# Recognition of a Bacterial Arginine Phosphatase by a Helical Minibinder

The target is the low molecular weight protein arginine phosphatase from Alicyclobacillus, of which the sequence shown may be a single domain.

Target sequence: MQILFVCTGNTCRSPMAAALARHHAAIHGLDATIDSAGIYAVPGQPMTPLATDALIRRHVVVPQHNSKPVSPSLISDADFIFTMTTSHKADLLREFPGAAGKTYTLREFVEGGAAGDVPDPFGGPAEVYEACADALNSVVEQLIRKLAEEQGR

Starting binder, the first working design: NAEADREEVRKQLLQDMRKAQGLSPEAQRRMEAEADRLAERVYRGELTKRQAFDAGFRKLEELQNQ

A model of the two together, with the target as the first chain:
Amino acid sequence: MQILFVCTGNTCRSPMAAALARHHAAIHGLDATIDSAGIYAVPGQPMTPLATDALIRRHVVVPQHNSKPVSPSLISDADFIFTMTTSHKADLLREFPGAAGKTYTLREFVEGGAAGDVPDPFGGPAEVYEACADALNSVVEQLIRKLAEEQGR
Amino acid sequence: NAEADREEVRKQLLQDMRKAQGLSPEAQRRMEAEADRLAERVYRGELTKRQAFDAGFRKLEELQNQ
């Protein structure tokens, strides 16, 4: 199973989501390859320090991360694509309309249609990144548990 | 819509500038002006968001190498 998390720049939300997803996949026994990318990413940027701090405080392995843009191969290879916002989903499907059947806004997929977007923590203080990490940790754990149950069937 | 796209382009290019290292205050002002120009061209329908971000990333790289 191939899972792709997508945000704008691939330095905060999507690499945090991917790291949290790997953490929960190991706990809940999901056999998956998990990656992240950005719709409008400058290639080669590390995860922001406040995002890495949030993962460390939660005892999550911090990957060696280099930002990368979405690409035809990343989109083609993914079984599931989870975007942080509805705007990300709309932009992704404008460029890759063939991905419509496997692309979801993360919170909408896990929590239902009224759940909203994962806000961008960039430029905020540490507590904004911590709140973002808490929200992502909760929704990503629910996602991984759901997919692990479905895979074991 | 065109107004939301303008806001997104300007905001995101300024975030990318703040992530960059080695920019002088003058280079930062030049990047701010470029972000405003590209966002406005998106608003006018002269550029797609993709084209604006590609141009903005090239400008940022240019300014980092000076």

The structures described here are computed models, and every verdict comes from predicted interface scores, not from measured affinities; whether any of these designs really binds is unknown.

## Phe53→Met and Phe57→Val

Both swaps fell on the binder's third helix. The calculation disfavored the double mutant, and the working design stayed as it was. Phe53 had packed against the target's Tyr40, and Met53 still did. Phe57 had covered the target's Tyr40, Ala41 and Val42, whereas Val57 reached only Val42. The smaller valine probably left part of that surface uncovered, though the pair was never separated.

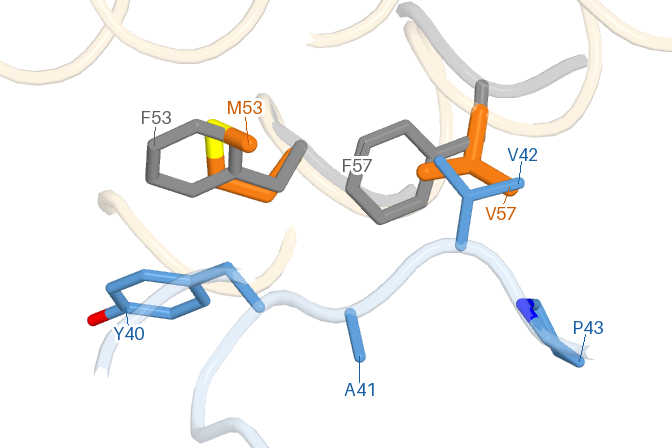
Close-up of Phe53→Met and Phe57→Val, with the old side chains in gray, the new ones in orange and the target's Tyr40, Ala41, Val42 and Pro43 in blue. Throughout, dashed lines are the polar contacts of just the one model drawn; the description keeps to bonds found in a majority of the models.

## Phe53→Tyr

This single swap added one hydroxyl group to the ring at position 53 of the third helix. It was predicted to be severely damaging and was not kept. Phe53 had packed on the target's Tyr40; for Tyr53 the model gave no binding pose that could be trusted, so there are no new contacts to compare. One inference is that the added polar group suits this greasy contact poorly.

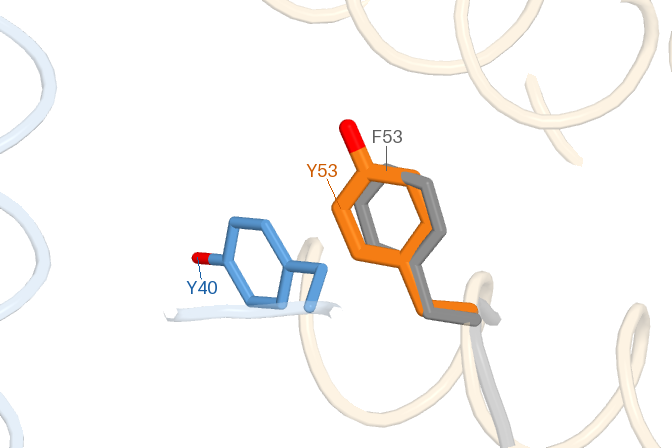
Close-up of Phe53→Tyr beside the target's Tyr40.

## Arg50→Asn

Position 50 also lies on the third helix. The mutant was far inferior by the score, and the working design was retained. Arg50 had done three jobs: its side chain hydrogen-bonded to the backbone of the target's Ile39, packed on Tyr40 and formed a salt bridge with Glu95. No reliable pose emerged for Asn50. Asparagine is shorter and uncharged, so it could not have replaced the salt bridge, which may account for much of the loss.

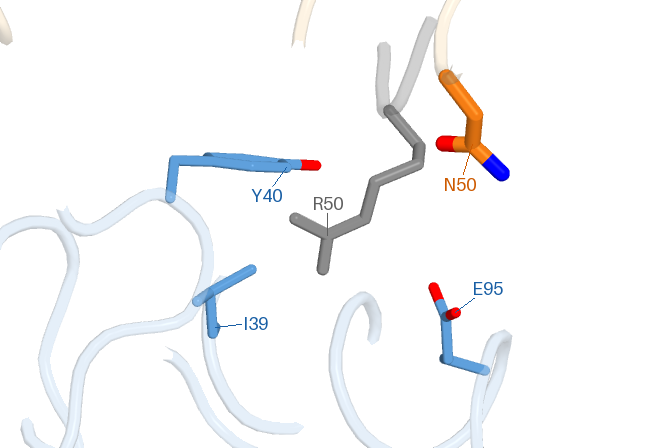
Close-up of Arg50→Asn with the target's Ile39, Tyr40 and Glu95.

## Asp16→Asn and Arg50→Lys

One swap was on the first helix, the other on the third. Together they were predicted to be badly damaging, and neither was carried forward. Asp16 had made only marginal contact with the target's Val42, while Arg50 held Ile39, Tyr40 and Glu95. The mutant's placement was too uncertain to read. Lysine keeps the positive charge but lacks arginine's broad, multiply bonding end group, a plausible weakness here, although the pairing leaves the blame unassigned.

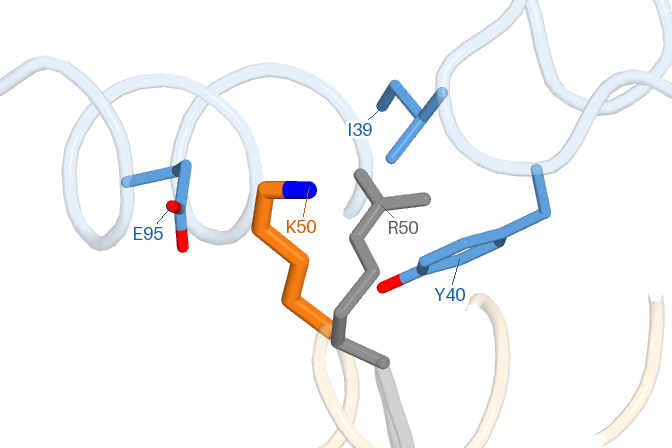
Close-up of Arg50→Lys with the target's Ile39, Tyr40 and Glu95.

## Gln15→Ala and Arg50→Glu

Again the first and third helices changed together. The calculation strongly disfavored the mutant, leaving the working design in place. Gln15 had hydrogen-bonded to the target's Asp120 and packed on Phe122; alanine has no side-chain group for such a bond. Glu50 would set a negative charge where Arg50 had paired with the target's negative Glu95, so repulsion is a likely contributor. With no dependable pose, the two effects cannot be divided.

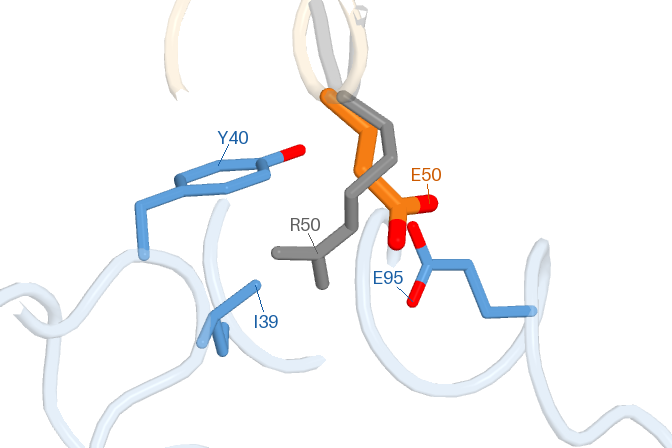
Close-up of Arg50→Glu, the variant laid onto the earlier design's pose, with the target's Ile39, Tyr40 and Glu95.

## Lys19→Leu and Lys49→Gln

Here a lysine was replaced on each of the first and third helices. The modelled interaction got weaker, and both lysines stayed. Lys19 had hydrogen-bonded to the target's Thr11 and packed on Phe122; Leu19 only packed on Thr11. Lys49 had formed a salt bridge with the target's Asp91, near the like-charged Arg94, whereas Gln49 merely packed on Tyr40. New contacts from the binder's Glu8 to Thr8 and from its Lys11 to Phe122 did not make up the difference. Loss of the charge pair at Asp91 is one likely reason.

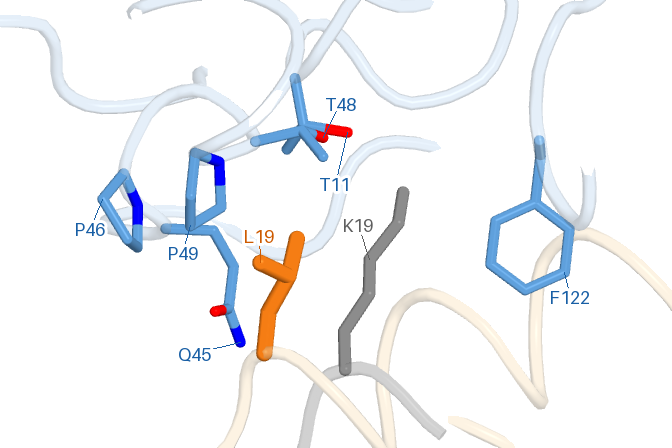
Close-up of Lys19→Leu with the target's Thr11, Gln45, Pro46, Thr48, Pro49 and Phe122.

## Asp16→Tyr

This swap put a large aromatic side chain on the first helix. It proved inferior by the score, so Asp16 remained. That is surprising from the contacts alone: Asp16 had scarcely met the target's Val42, while Tyr16 packed on it and also hydrogen-bonded to the backbone of Tyr40. The contacts do not explain the result; they show only that more of them need not mean a better prediction.

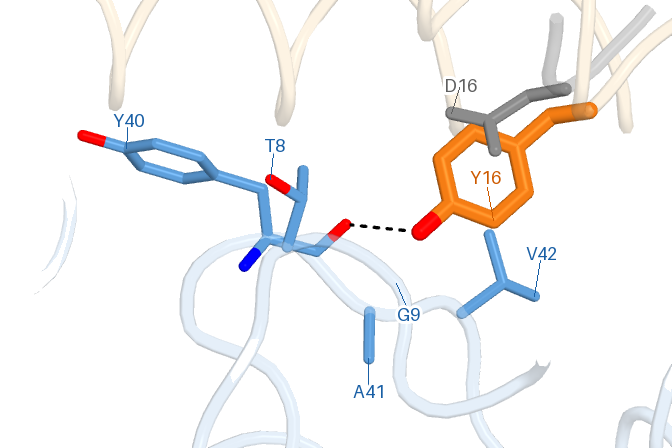
Close-up of Asp16→Tyr with the target's Thr8, Gly9, Tyr40, Ala41 and Val42.

## Glu8→Arg

On the first helix, a negative side chain gave way to a positive one. The mutant was predicted to be heavily damaging and was dropped. Glu8 had sat near the target's Asp91, a like charge, so simple electrostatics would have encouraged the swap. Yet the model could not settle on a pose for it. The contacts offer no explanation, and a reader should be wary of judging a position by its nearest charge.

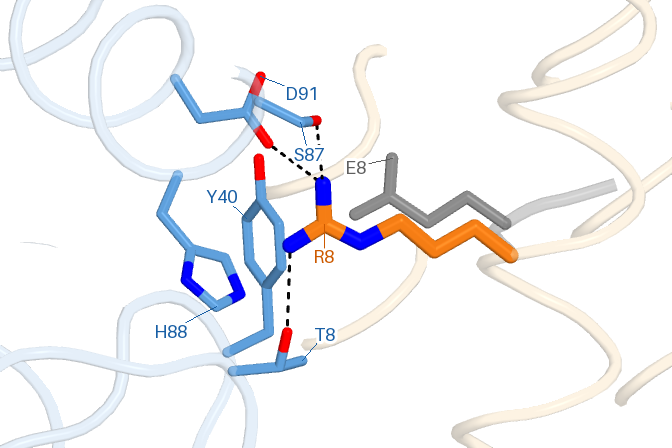
Close-up of Glu8→Arg with the target's Thr8, Tyr40, Ser87, His88 and Asp91.

## Gln12→Lys and Lys49→Arg

The first helix gained a charge, while the third exchanged one positive residue for another. By the score this mutant was much the poorer, and the working design went on unchanged. Gln12 had packed on the target's Thr8, and Lys49 had paired with Asp91 close to Arg94. Arginine keeps the charge needed for Asp91 but is bulkier, and Lys12 brings a new charge; either might be at fault. Without a trustworthy pose, the contacts cannot decide.

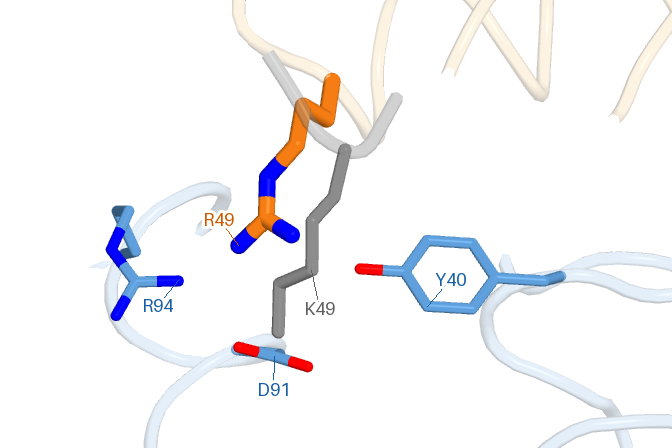
Close-up of Lys49→Arg with the target's Tyr40, Asp91 and Arg94.

## Arg18→Ile and Phe57→Leu

These swaps touched the first and third helices. The calculation disfavored them, and the working design kept both original residues. At position 18, arginine and isoleucine alike only grazed the target's Phe122. At position 57, the contact shrank from Tyr40, Ala41 and Val42 to Val42 alone, the same contraction seen with Val57. Losing the aromatic ring is the likelier cause, but the pair was not split.

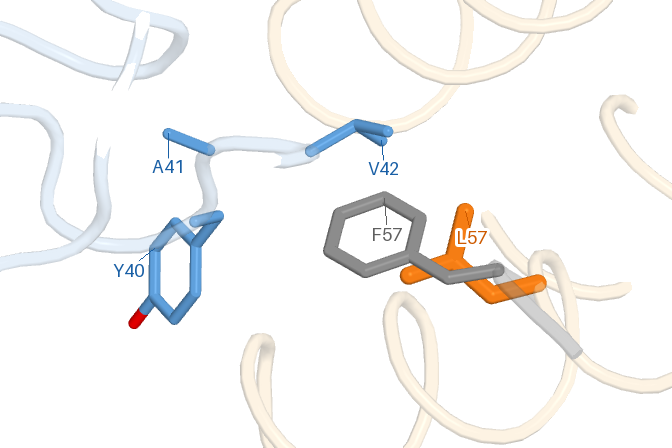
Close-up of Phe57→Leu with the target's Tyr40, Ala41 and Val42.

## Gln15→Trp and Phe53→Thr

A large ring entered the first helix as another left the third. The mutant was predicted to be severely damaging, and nothing was carried forward. Gln15 had bonded to the target's Asp120 and packed on Phe122; Phe53 had packed on Tyr40. Neither replacement could be placed with confidence. Tryptophan may be too bulky for its site and threonine too small and polar for the other, but the result does not say which mattered.

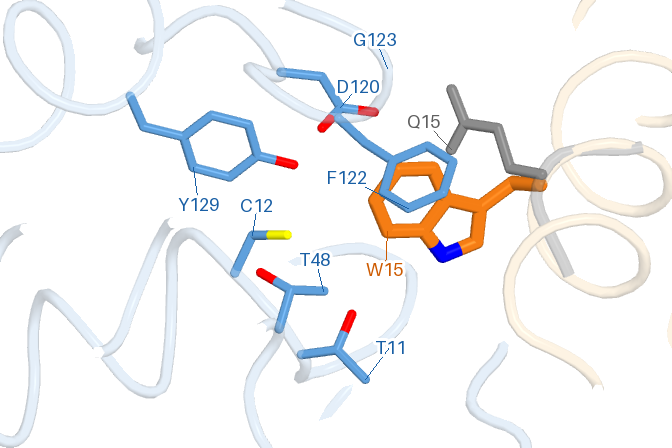
Close-up of Gln15→Trp, the variant laid onto the earlier design's pose, with the target's Thr11, Cys12, Thr48, Asp120, Phe122, Gly123 and Tyr129.

## Gln15→Ile and Arg50→Lys

Lysine returned to position 50 on the third helix, now beside a greasy residue at position 15 on the first. The modelled interaction got much weaker, and the working design held. Isoleucine cannot supply the side-chain hydrogen bond that Gln15 had made to the target's Asp120, and Lys50 again replaced the arginine that served Ile39, Tyr40 and Glu95. The pose was unreliable, so the shares of blame stay open.

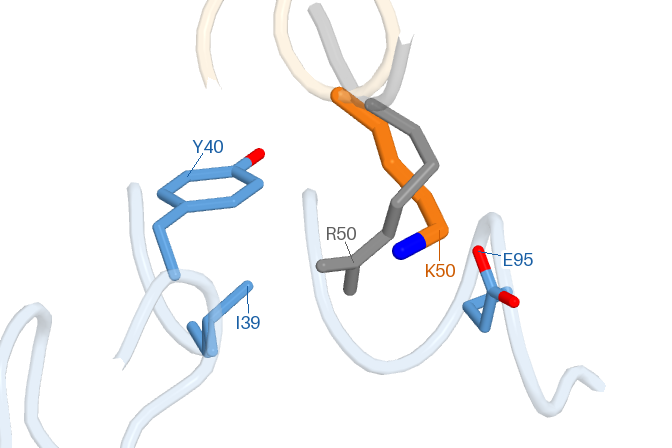
Close-up of Arg50→Lys with the target's Ile39, Tyr40 and Glu95.

## Gln15→Asn and Lys19→Ala

Both swaps shortened side chains on the first helix. The calculation favored the double mutant, which became the new working design. Asn15 kept the packing on the target's Phe122 and hydrogen-bonded to Thr11 in place of Asp120. Ala19 gave up Lys19's contacts with Thr11 and Phe122 but packed on Gln45. Elsewhere, the binder's Glu8 bonded to and packed on Thr8, and its Lys11 packed on Phe122. Smaller side chains may have let the helix fit more snugly, though neither swap can claim the credit alone.

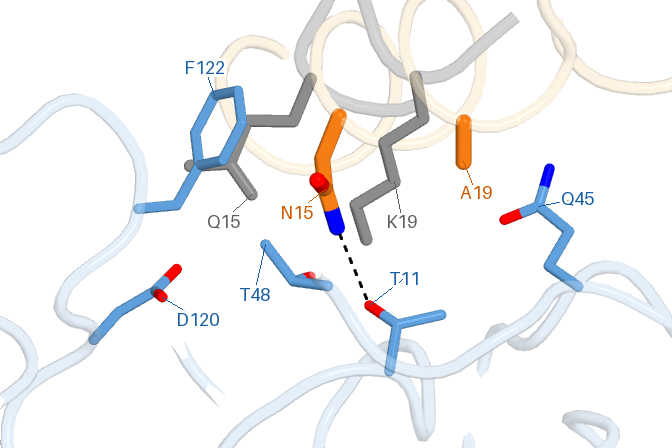
Close-up of Gln15→Asn and Lys19→Ala with the target's Thr11, Gln45, Thr48, Asp120 and Phe122.

## Phe53→Leu and Phe57→Ile

Both aromatic residues of the third helix became aliphatic. The mutant was far inferior by the score, so the new working design was left intact. Phe53 had packed on the target's Tyr40, and Phe57 on Tyr40, Ala41 and Val42. The model found no convincing arrangement for the replacements. Leucine and isoleucine are greasy but not aromatic, which suggests that greasiness alone is not enough here.

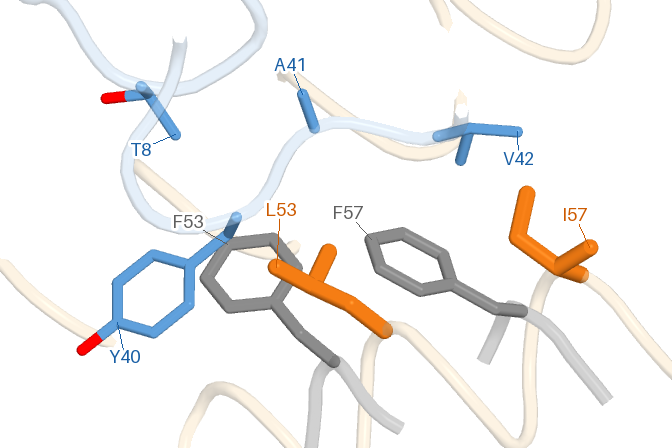
Close-up of Phe53→Leu and Phe57→Ile with the target's Thr8, Tyr40, Ala41 and Val42.

## Gln12→Ala and Phe53→Ile

One swap trimmed the first helix and the other removed a ring from the third. Together they were predicted to be strongly damaging and were discarded. In the working design, Gln12 now packed on the target's Thr8 and Gly9 and hydrogen-bonded to Gly9's backbone, a bond alanine's side chain cannot make. Ile53 took the place of the ring that had faced Tyr40. Either loss could matter, and no firm pose was available to weigh them.

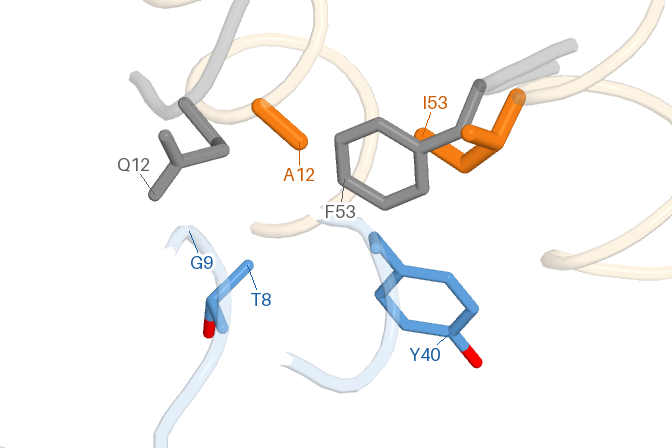
Close-up of Gln12→Ala and Phe53→Ile with the target's Thr8, Gly9 and Tyr40.

## Asp16→Ala

This swap cut position 16 on the first helix back to a methyl group. The calculation strongly disfavored it, and Asp16 stayed. Asp16 had packed on the target's Val42 while its backbone hydrogen-bonded to Gln45; Ala16 kept only the backbone bond. The binder's Lys11 and Gln12 gained contacts with Asp120, but Glu8 lost its packing on Thr8, Gln12 its packing on Gly9, and Asn15 its bond to Thr11. Alanine was probably too small to hold the Val42 contact.

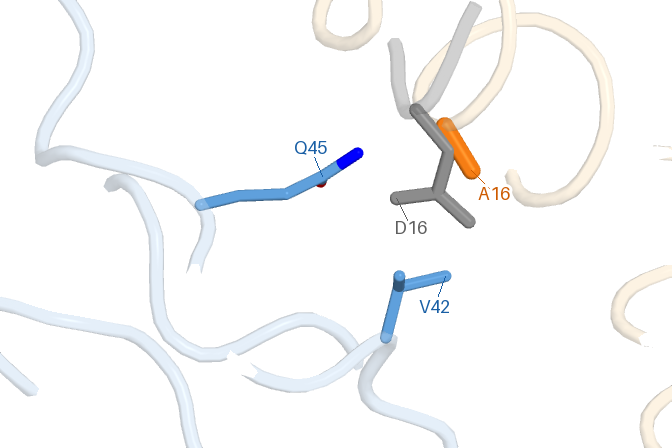
Close-up of Asp16→Ala with the target's Val42 and Gln45.

## Asp16→Asn

The same position was now changed to a neutral residue of nearly identical size. The swap was predicted to be advantageous, and Asn16 joined the working design. It kept the packing on the target's Val42 and the backbone bond to Gln45, then added a side-chain hydrogen bond to Gln45. An uncharged amide probably suits that polar partner better than a carboxylate. This swap had failed alongside Arg50→Lys, but here, alone and in a changed background, it was favorable.

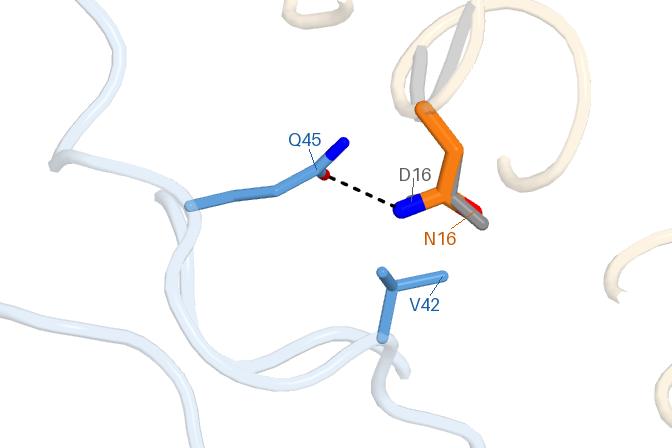
Close-up of Asp16→Asn with the target's Val42 and Gln45.

## Leu14→Val and Phe57→Asn

A slight trim on the first helix accompanied a polar replacement on the third. The modelled interaction got much weaker, and the working design was kept. Leu14 had only brushed the target's Phe122, and Val14 made no lasting contact. Asn57 held Val42 but lost Tyr40 and Ala41, and Asn16's side-chain bond to Gln45 vanished too. A small polar residue is a poor substitute for phenylalanine on this surface, a likely but unisolated cause.

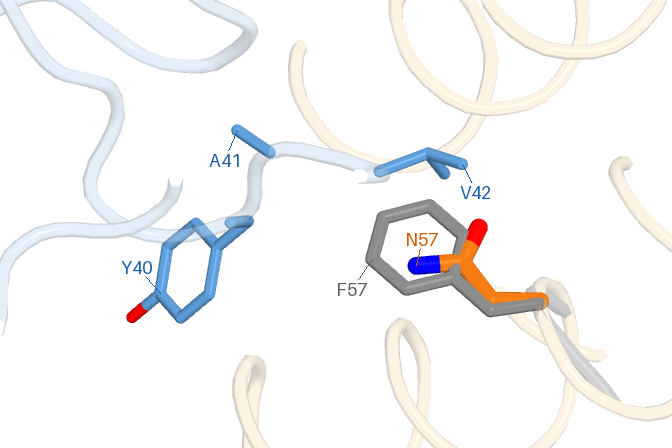
Close-up of Phe57→Asn with the target's Tyr40, Ala41 and Val42.

## Arg18→His and Ala19→Leu

These neighboring swaps were both on the first helix. The double mutant was superior by the score and became the working design. Arg18 had packed on the target's Phe122, while His18 made no steady contact. Leu19 packed on Thr11 as well as Gln45, where Ala19 had reached only Gln45. The larger greasy side chain probably covers more surface, although the pair was tested only together. Leu19 had also appeared in the disfavored mutant with Lys49→Gln, so its partner and background may matter.

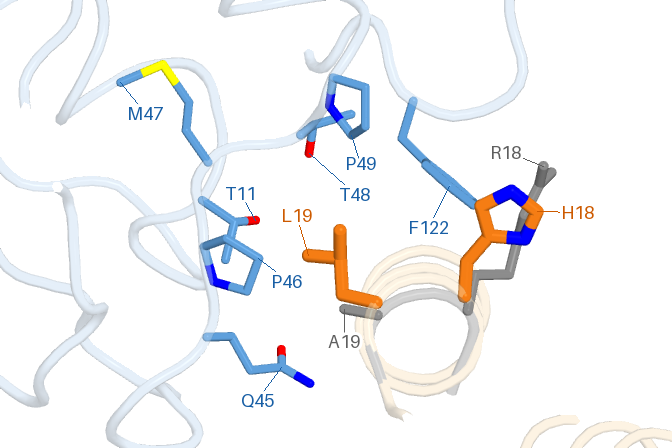
Close-up of Arg18→His and Ala19→Leu with the target's Thr11, Gln45, Pro46, Met47, Thr48, Pro49 and Phe122.

## The best design

That last mutant was the best overall, and by a large predicted margin over the start. It differs by Gln15→Asn, Asp16→Asn, Arg18→His and Lys19→Leu, all on the first helix.

Final binder: NAEADREEVRKQLLNNMHLAQGLSPEAQRRMEAEADRLAERVYRGELTKRQAFDAGFRKLEELQNQ

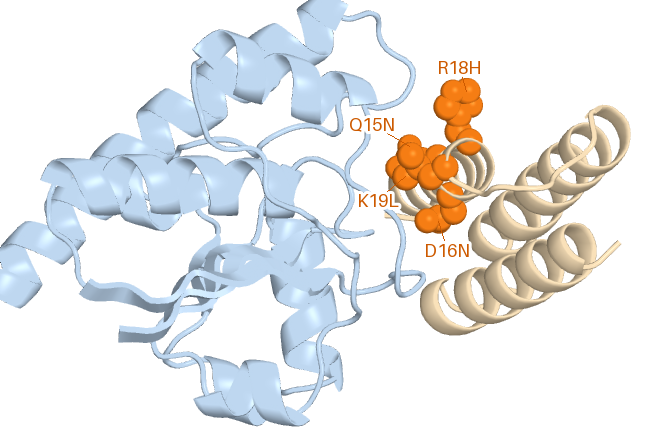
The whole final complex, with the target in pale blue, the binder in pale orange and the side chains that differ from the start as orange spheres.

## What this target wants from a binder

The predictions favor keeping the third helix as it began. Position 50 wants arginine, for the target's Ile39, Tyr40 and Glu95: asparagine failed alone, and lysine and glutamate failed in pairs. Position 53 wants phenylalanine against Tyr40; even tyrosine failed alone, and no aliphatic replacement succeeded in company. Position 57 also appears to want phenylalanine, spanning Tyr40 to Val42, though it was never tested by itself. Lysine is the safest choice at position 49, facing Asp91, with the same reservation.

The first helix rewards finer adjustment. Position 16 favors asparagine, which packs on Val42 and bonds to Gln45; alanine and tyrosine were each disfavored alone. Position 15 seems to suit a compact polar residue, asparagine, near Thr11 and Phe122, and position 19 a leucine over Thr11 and Gln45, but both gains came in pairs. Glutamate at position 8 and glutamine at position 12 are best left alone, the latter on paired evidence only.

What to avoid, then, is losing the arginine or the aromatic rings around Tyr40, and trusting charge or contact number alone: Glu8→Arg and Asp16→Tyr both looked reasonable on those grounds, and both were predicted to be worse.